Biochemist: The target is CutA, a divalent-cation tolerance protein from Pseudomonadota, and the binder is a nanobody, each numbered sequentially along its chain.

Target: MSHSDSDIIIVFTTVDSVRDARSIARMLVEEGLAACVQIDQVRSVFEWDDVVDENLEFKMSIKTVSENFSVIEEKILEVHPYELPEIISIPVVHSYGPFADWVEQKCLNDDYSDNE

Starting binder: QVQLVESGGGLVQPGGSLRLSCAASGFSVSDTSFKWLGWFRQAPGQGLEAVAAILPYSGRTYYADSVKGRFTISRDNSKNTLYLQMNSLRAEDTAVYYCAADRRKPYPGDPALVYWGQGTLVTVSS

Computed backbone of the complex, before any changes:
Amino acid sequence: MSHSDSDIIIVFTTVDSVRDARSIARMLVEEGLAACVQIDQVRSVFEWDDVVDENLEFKMSIKTVSENFSVIEEKILEVHPYELPEIISIPVVHSYGPFADWVEQKCLNDDYSDNE
Amino acid sequence: QVQLVESGGGLVQPGGSLRLSCAASGFSVSDTSFKWLGWFRQAPGQGLEAVAAILPYSGRTYYADSVKGRFTISRDNSKNTLYLQMNSLRAEDTAVYYCAADRRKPYPGDPALVYWGQGTLVTVSS
Repeated sequence: MSHSDSDIIIVFTTVDSVRDARSIARMLVEEGLAACVQIDQVRSVFEWDDVVDENLEFKMSIKTVSENFSVIEEKILEVHPYELPEIISIPVVHSYGPFADWVEQKCLNDDYSDNE
Repeated sequence: QVQLVESGGGLVQPGGSLRLSCAASGFSVSDTSFKWLGWFRQAPGQGLEAVAAILPYSGRTYYADSVKGRFTISRDNSKNTLYLQMNSLRAEDTAVYYCAADRRKPYPGDPALVYWGQGTLVTVSS
């Protein structure tokens, strides 16, 4: 996987309330760290303390650029309700050009955009 | 095991100052397993109002609009204590003030783990 300023990624994180999902989503978009955040209700199945359990959660799909991952991770960790939050990303290998341009335009970082 | 004990309340004239303290035990005020530490207040006949918070992970602080510029939240890690400095006090600041701490959930779906102190009364009156 190549690293570049224009590489589009989807970052995933999951919370157990829609209020927290919406709050995190608004923060990321308002700060220019993500172009769009989609929120889905999901059923999670996982093992914890030797018990397989099932929970309803809200999965967040964050459309952003690879260069924003570390800042997004820090911002999520600041406010995330879990001790061990899921924060992972996948690369977007193909995209509709105008949509990719839009994502890149919306993800200007204040600390770096003044010099670029 | 988590305990929060407020102190420093009392009677004060309008325009005066008070500093509230919240002694924490069972956790460190710098413990990032807590999402926020904060102060709430409840005036007679009113609901609970969030006053100020500090986020242990970043040190970022938040204030209600009604107290911005007059109140300052802080913590002293060596004394394991959270503070609320209240300046330019007004009659409408009269309330019972509570210290609270929001512990992050070990598991998804766990109930909220907000720990509360017993409260300290602040009366602002001439």

Where is the site?

Structural biologist: It spans the target's helical stretch from Glu74 to Val79, loop residues Asp16 and His80 to Glu83, and strand residues including Phe46, Trp48 and Glu57. The structures are computed, and every verdict on binding is a prediction from a modelled interface, not a measurement.

Biochemist: The binder's Ser58, in CDR2, hydrogen-bonds to target Glu78. Is binding enhanced by Ser58→Gln?

Structural biologist: No, it is predicted to be diminished. The mutant has no reliable modelled placement, so the cause is unclear.

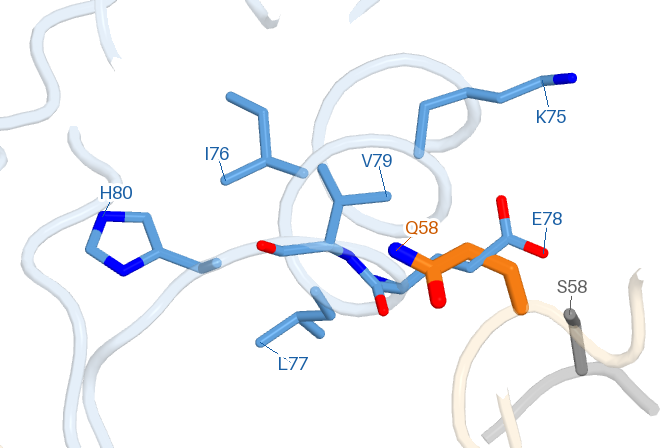
Ser58→Gln overlaid on the earlier pose near target Glu78, with the old side chain gray, the new one orange and target residues blue. The close-ups each come from a single predicted structure, whose polar contacts are dashed; some don't hold up in repeat predictions, and the text doesn't count them.

Biochemist: Does Ser58→Tyr, at that same Glu78 contact, undermine what the running best does well?

Structural biologist: No, it keeps pace in the prediction. Tyrosine lies against target Glu74 and Glu78, perhaps offsetting the lost hydrogen bond with packing. Serine stays.

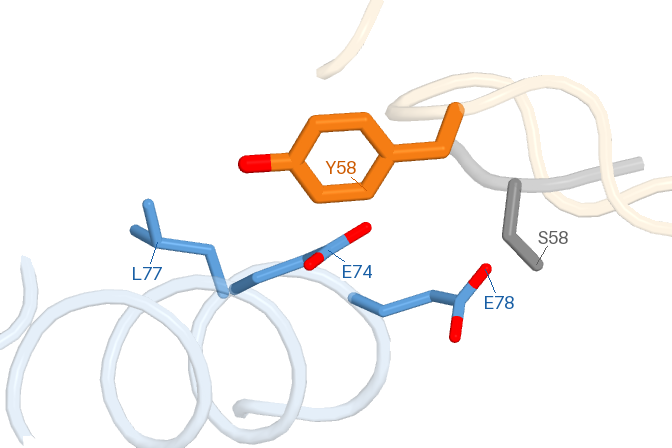
Ser58→Tyr beside target Glu74, Leu77 and Glu78.

Biochemist: CDR2's Arg60 forms a salt bridge with target Glu78 but sits near the target's positive Lys75. Describe the predicted consequence of Arg60→Ser.

Structural biologist: None. Serine hydrogen-bonds to Glu78, and losing both an attraction and a repulsion may balance out. Arginine stays.

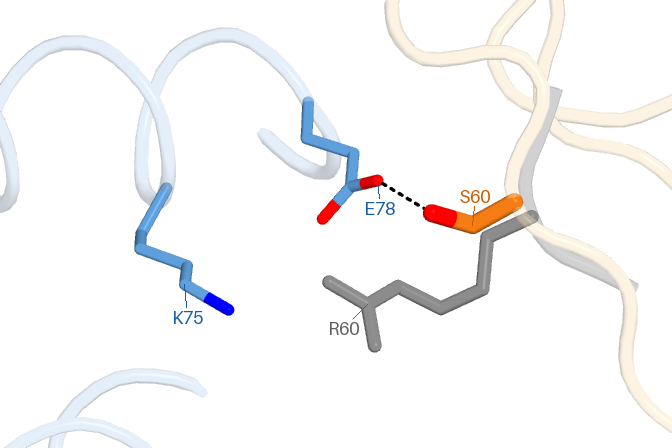
Arg60→Ser with target Lys75 and Glu78.

Biochemist: In CDR3, Lys105 pairs with target Asp16 and makes backbone hydrogen bonds to Pro81 and Glu83, while Pro106 rests on that glutamate. What would you anticipate from Lys105→Arg/Pro106→Glu?

Structural biologist: Essentially no predicted change, so neither is kept. Arg105 adds a salt bridge to target Asp20, while Glu106 touches target Trp48 but brings negative charge near Glu83. These effects may cancel.

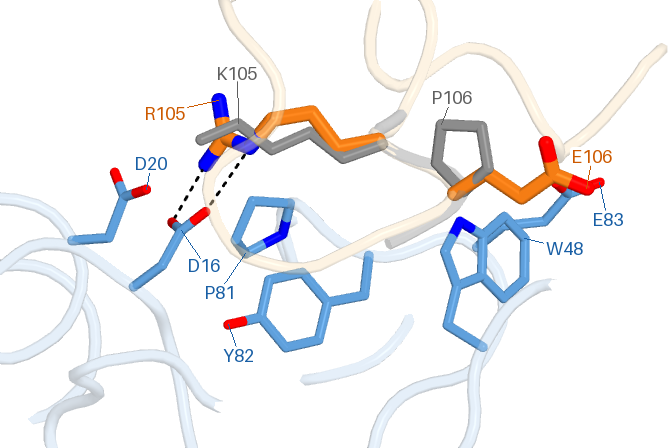
Lys105→Arg/Pro106→Glu among target Asp16, Asp20, Trp48 and Glu83.

Biochemist: CDR2's Tyr57 contacts target Glu74 and Leu77, and CDR3's Tyr107 packs against and hydrogen-bonds to target Trp48. Is Tyr57→Lys/Tyr107→Ile worth synthesizing for tighter binding?

Structural biologist: No, it is expected to bind worse. No dependable pose emerges. Removing two aromatic rings may cost packing, but neither edit can be singled out.

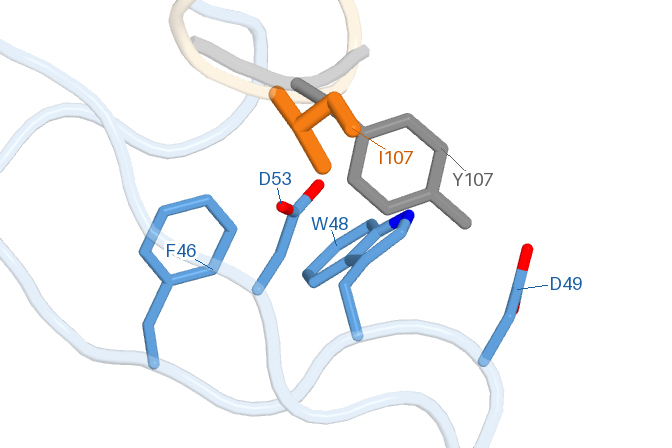
Tyr107→Ile near target Phe46 and Trp48.

Biochemist: CDR3's Pro108 nestles against target Phe46, Glu57 and Tyr82. Assume Pro108→Gly is introduced. Is binding predicted to drop?

Structural biologist: Yes, sharply, and the binder's placement becomes uncertain. Proline's compact ring probably both fits this aromatic patch and stiffens the loop, whereas glycine does neither.

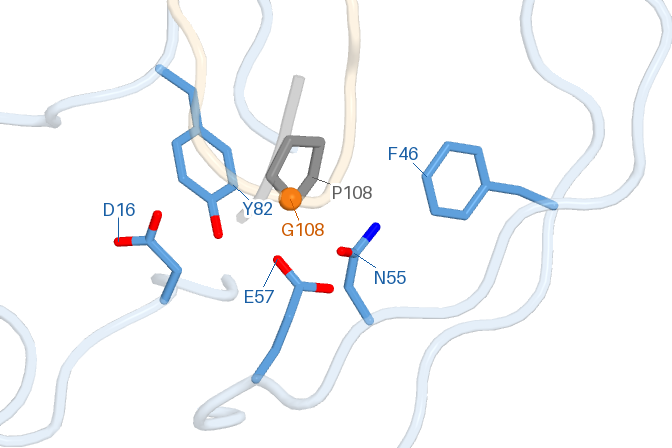
Pro108→Gly facing target Phe46, Glu57 and Tyr82.

Biochemist: CDR1's Ser33 grazes target Glu83, where the binder's Pro106 also rests. Is binding enhanced by Ser33→Thr/Pro106→Leu?

Structural biologist: Yes, predicted binding is enhanced, making this the running best. Both new side chains pack against Glu83, and the binder's Pro108 gains a backbone hydrogen bond to target Asn55. The loop may sit more snugly, though either edit could be responsible.

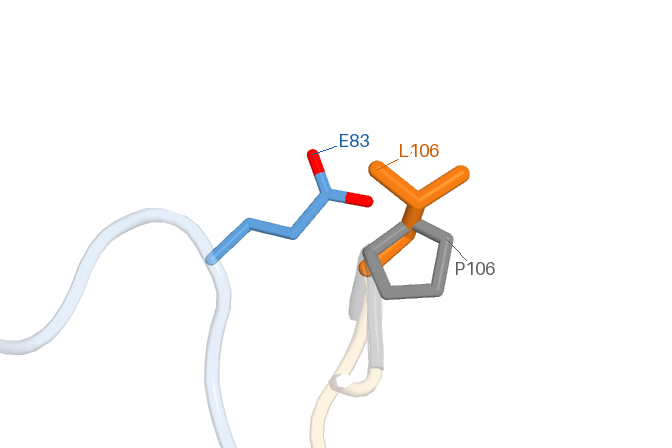
Pro106→Leu beside target Glu83.

Biochemist: CDR3's Arg103 only brushes target Glu83, and Pro108 now holds both the aromatic patch and Asn55. Does Arg103→Lys/Pro108→Tyr undermine the running best?

Structural biologist: Yes, severely, by prediction. Lys103 forms a salt bridge with Glu83, and Tyr108 hydrogen-bonds to the target backbone at Glu54 and Asn55. However, the binder's Tyr107 and Gly109 lose their hydrogen bonds to target Trp48 and Asp16, respectively. The larger ring may displace the loop.

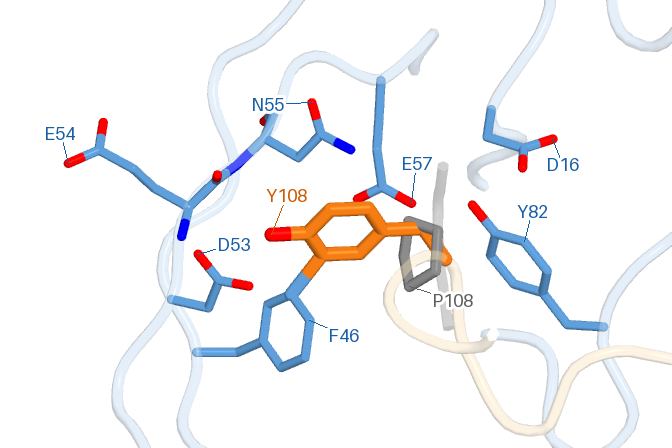
Pro108→Tyr among target Phe46, Glu54, Asn55 and Tyr82.

Biochemist: The binder's Tyr107 leans on target Trp48 and hydrogen-bonds to it. What is the predicted consequence of Tyr107→Arg?

Structural biologist: Improvement. Arginine still lies against Trp48 but lacks the hydrogen bond, so the contacts don't explain the gain. Its charge may suit the acidic surroundings, including target Asp53. The edit carries forward.

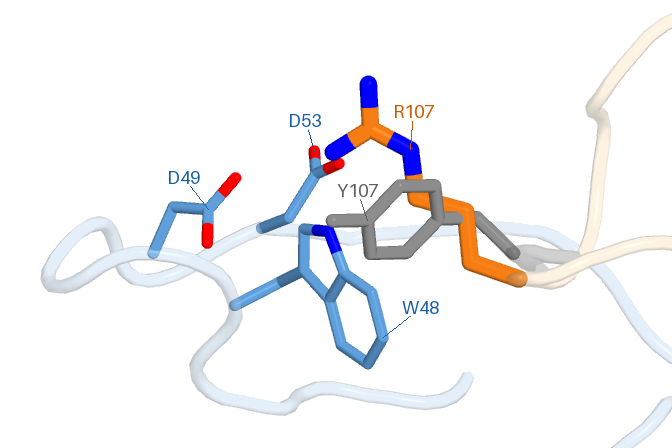
Tyr107→Arg near target Trp48, Asp49 and Asp53.

Biochemist: CDR2's Leu55 and Ser58 both touch target Glu78, and the binder's Pro108 occupies the aromatic patch. What would you anticipate from Leu55→Asn/Ser58→Tyr/Pro108→Lys?

Structural biologist: A large predicted decline, with no trustworthy pose. Since Tyr58 alone is tolerated, suspicion falls on the lost proline, although Asn55 in the binder may contribute.

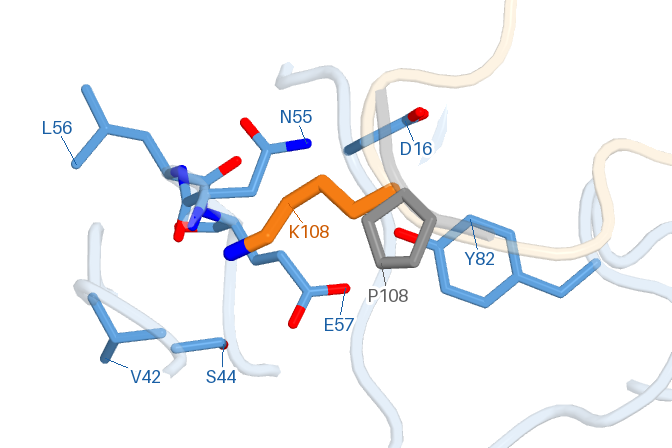
Pro108→Lys overlaid on the earlier pose near target Asn55, Glu57 and Tyr82.

Biochemist: The binder's Tyr57 lies along the target helix, and its Lys105 pairs with target Asp16, which CDR3's Asp110 scarcely reaches. Is Tyr57→Trp/Lys105→Glu/Asp110→Glu worth synthesizing?

Structural biologist: No, it is predicted to bind far worse and cannot be placed with confidence. Glu105 would plausibly repel Asp16, but the three edits aren't separated.

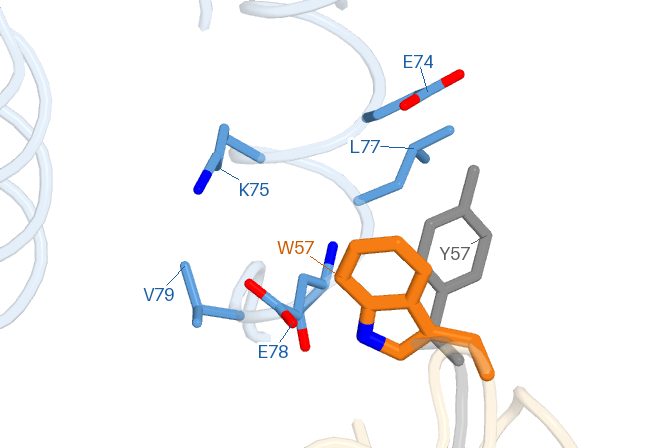
Tyr57→Trp overlaid on the earlier pose by target Glu74, Leu77 and Glu78.

Biochemist: CDR1's Lys35 touches target Val79 and hydrogen-bonds to its backbone, while the binder's Arg103 skims Glu83 and Lys105 pairs with Asp16. Assuming Lys35→Phe/Arg103→Asn/Lys105→Asn, is binding predicted to drop?

Structural biologist: Yes, steeply. The new contacts are uncertain, but removing three positive charges probably suits this acidic site poorly.

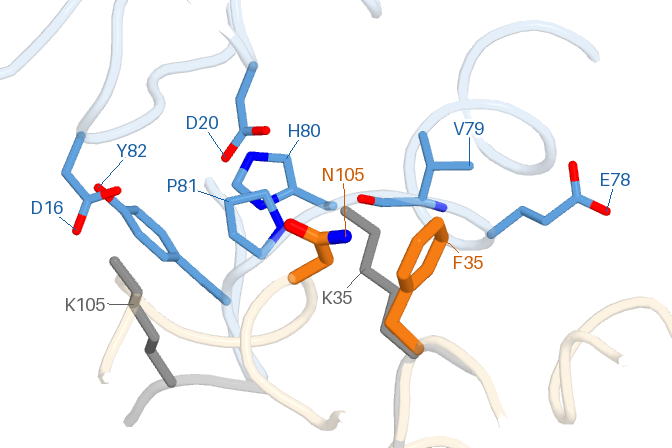
Lys35→Phe/Lys105→Asn overlaid on the earlier pose near target Asp16, Val79 and Pro81.

Biochemist: Unlike Lys35 on target Val79, CDR3's Asp102 and Ala112 make no lasting target contact. Is binding enhanced by Lys35→Leu/Asp102→Gln/Ala112→Leu?

Structural biologist: Yes, enhanced in the prediction, and all three join the running best. Leu35 gives Val79 a nonpolar partner without the hydrogen bond, and the binder's Tyr57 gains a hydrogen bond to target Glu74. Gln102 and Leu112 still don't engage the target but might shape the loop, so the credit belongs to the set.

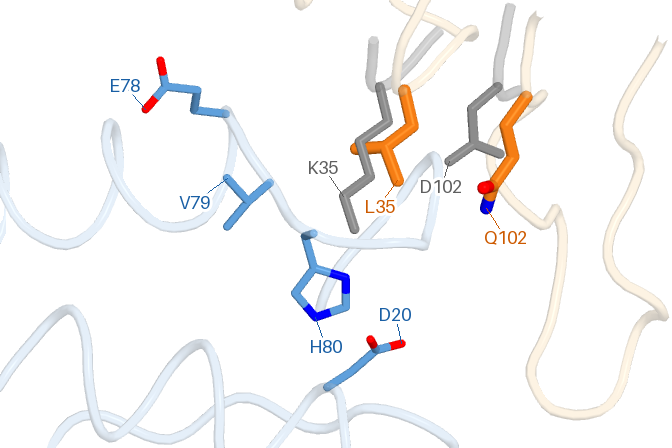
Lys35→Leu/Asp102→Gln with target Asp20, Val79 and His80.

Biochemist: The binder's Arg60 still pairs with target Glu78 near Lys75. Does Arg60→Asn undermine the running best?

Structural biologist: No, its computed binding keeps pace. Like serine, asparagine hydrogen-bonds to Glu78, suggesting a neutral polar group suffices. Arginine remains.

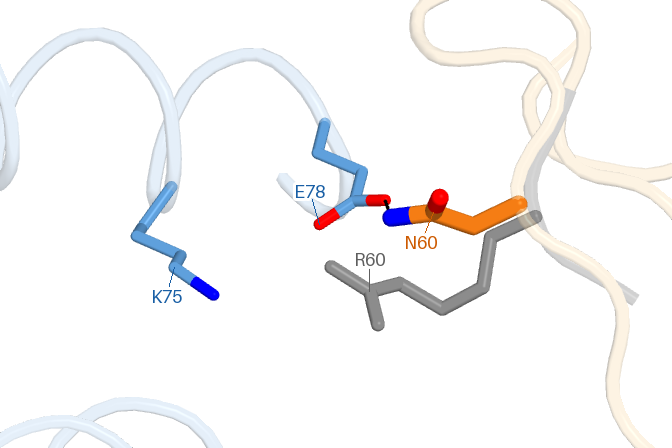
Arg60→Asn beside target Lys75 and Glu78.

Biochemist: The binder's Leu55 touches target Glu78, while its Lys105 pairs with target Asp16 and Asp110 just grazes it. What would you anticipate from Leu55→Val/Lys105→Arg/Asp110→Ala?

Structural biologist: A predicted decline. Val55 and Arg105 keep the same partners, and Ala110 has none. Elsewhere, the binder's Tyr57 loses its hydrogen bond to Glu74 and Leu106 comes off Glu83, suggesting a shift in seating that no single edit clearly explains.

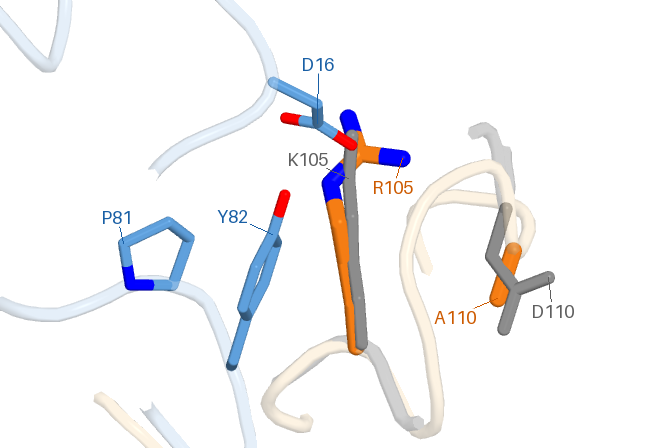
Lys105→Arg/Asp110→Ala near target Asp16, Pro81 and Tyr82.

Biochemist: The binder's Thr33, Lys105 and Pro108 meet target Glu83, Asp16 and the aromatic patch, respectively. Is Thr33→Ser/Lys105→Arg/Pro108→Ala worth synthesizing?

Structural biologist: No, it is expected to bind worse. Ser33 still touches Glu83, and Arg105 and Arg107 gain salt bridges to target Asp20 and Asp53. But Ala108 loses target Phe46 and Tyr82, which may outweigh the added charge pairs.

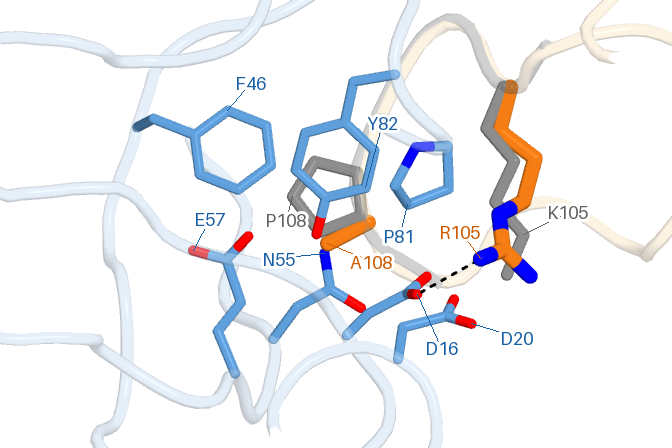
Lys105→Arg/Pro108→Ala among target Asp16, Asp20, Phe46 and Tyr82.

Biochemist: The binder's Ser58 bonds to target Glu78, Arg107 lies on target Trp48, and Pro108 covers the aromatic patch. Assume Ser58→Thr/Arg107→Ile/Pro108→Leu is introduced. Is binding predicted to drop?

Structural biologist: Yes, greatly. Thr58 keeps its hydrogen bond, and Ile107 touches target Phe46 and Trp48. However, Leu108 misses target Tyr82, and the binder's Gly109 loses its bond to Asp16. Replacing proline may again distort the loop, though the other edits could contribute.

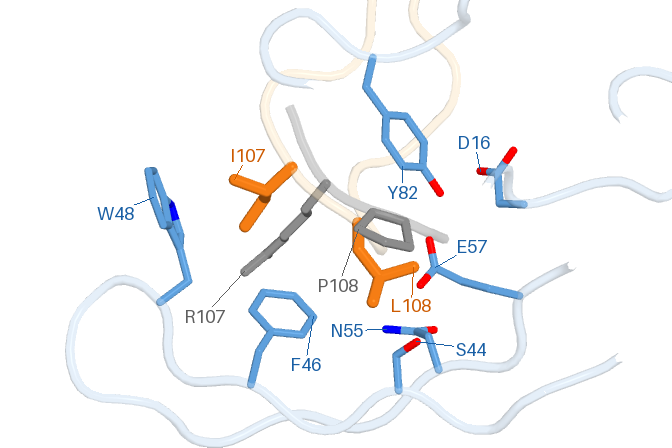
Arg107→Ile/Pro108→Leu with target Phe46, Trp48 and Tyr82.

Biochemist: Which design is best overall?

Structural biologist: The one carrying Ser33→Thr/Lys35→Leu/Asp102→Gln/Pro106→Leu/Tyr107→Arg/Ala112→Leu. It is predicted to bind far better than the start, with moderate confidence in the modelled interface.

Final binder: QVQLVESGGGLVQPGGSLRLSCAASGFSVSDTTFLWLGWFRQAPGQGLEAVAAILPYSGRTYYADSVKGRFTISRDNSKNTLYLQMNSLRAEDTAVYYCAAQRRKLRPGDPLLVYWGQGTLVTVSS

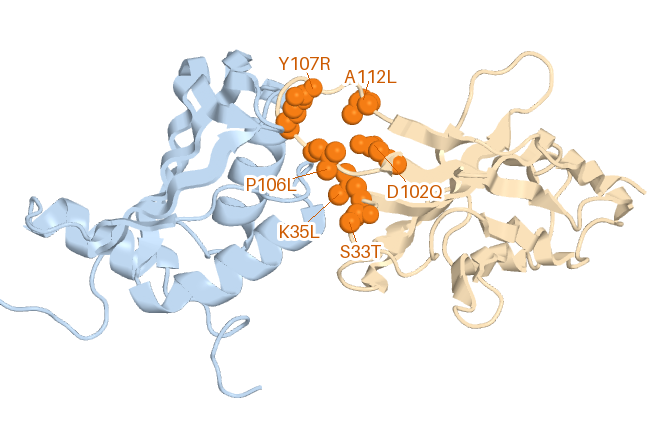
The final complex, with the target pale blue, the binder pale orange and side chains that differ from the start as orange spheres.

Biochemist: So what does this target want from a binder?

Structural biologist: The predictions favor an interface carried by CDR3. There, Pro108 fits against target Phe46 and Tyr82, a positive residue at 105 pairs with target Asp16, and Arg104 hydrogen-bonds to the target backbone at Leu77 and His80, although no mutant tests that arginine. Against target Trp48, arginine at 107 is preferred to tyrosine. The binder's Thr33 and Leu106 on Glu83, and Leu35 on Val79, are favored as parts of combined edits.

In CDR2, Leu55, Tyr57 and Ser58 line the target helix. Position 58 tolerates tyrosine but not glutamine, and 60 accepts neutral polar partners for target Glu78. The predictions argue against stripping positive charge around 105 and, above all, against replacing Pro108: every mutant lacking it fares worse, even those that gain hydrogen bonds or salt bridges.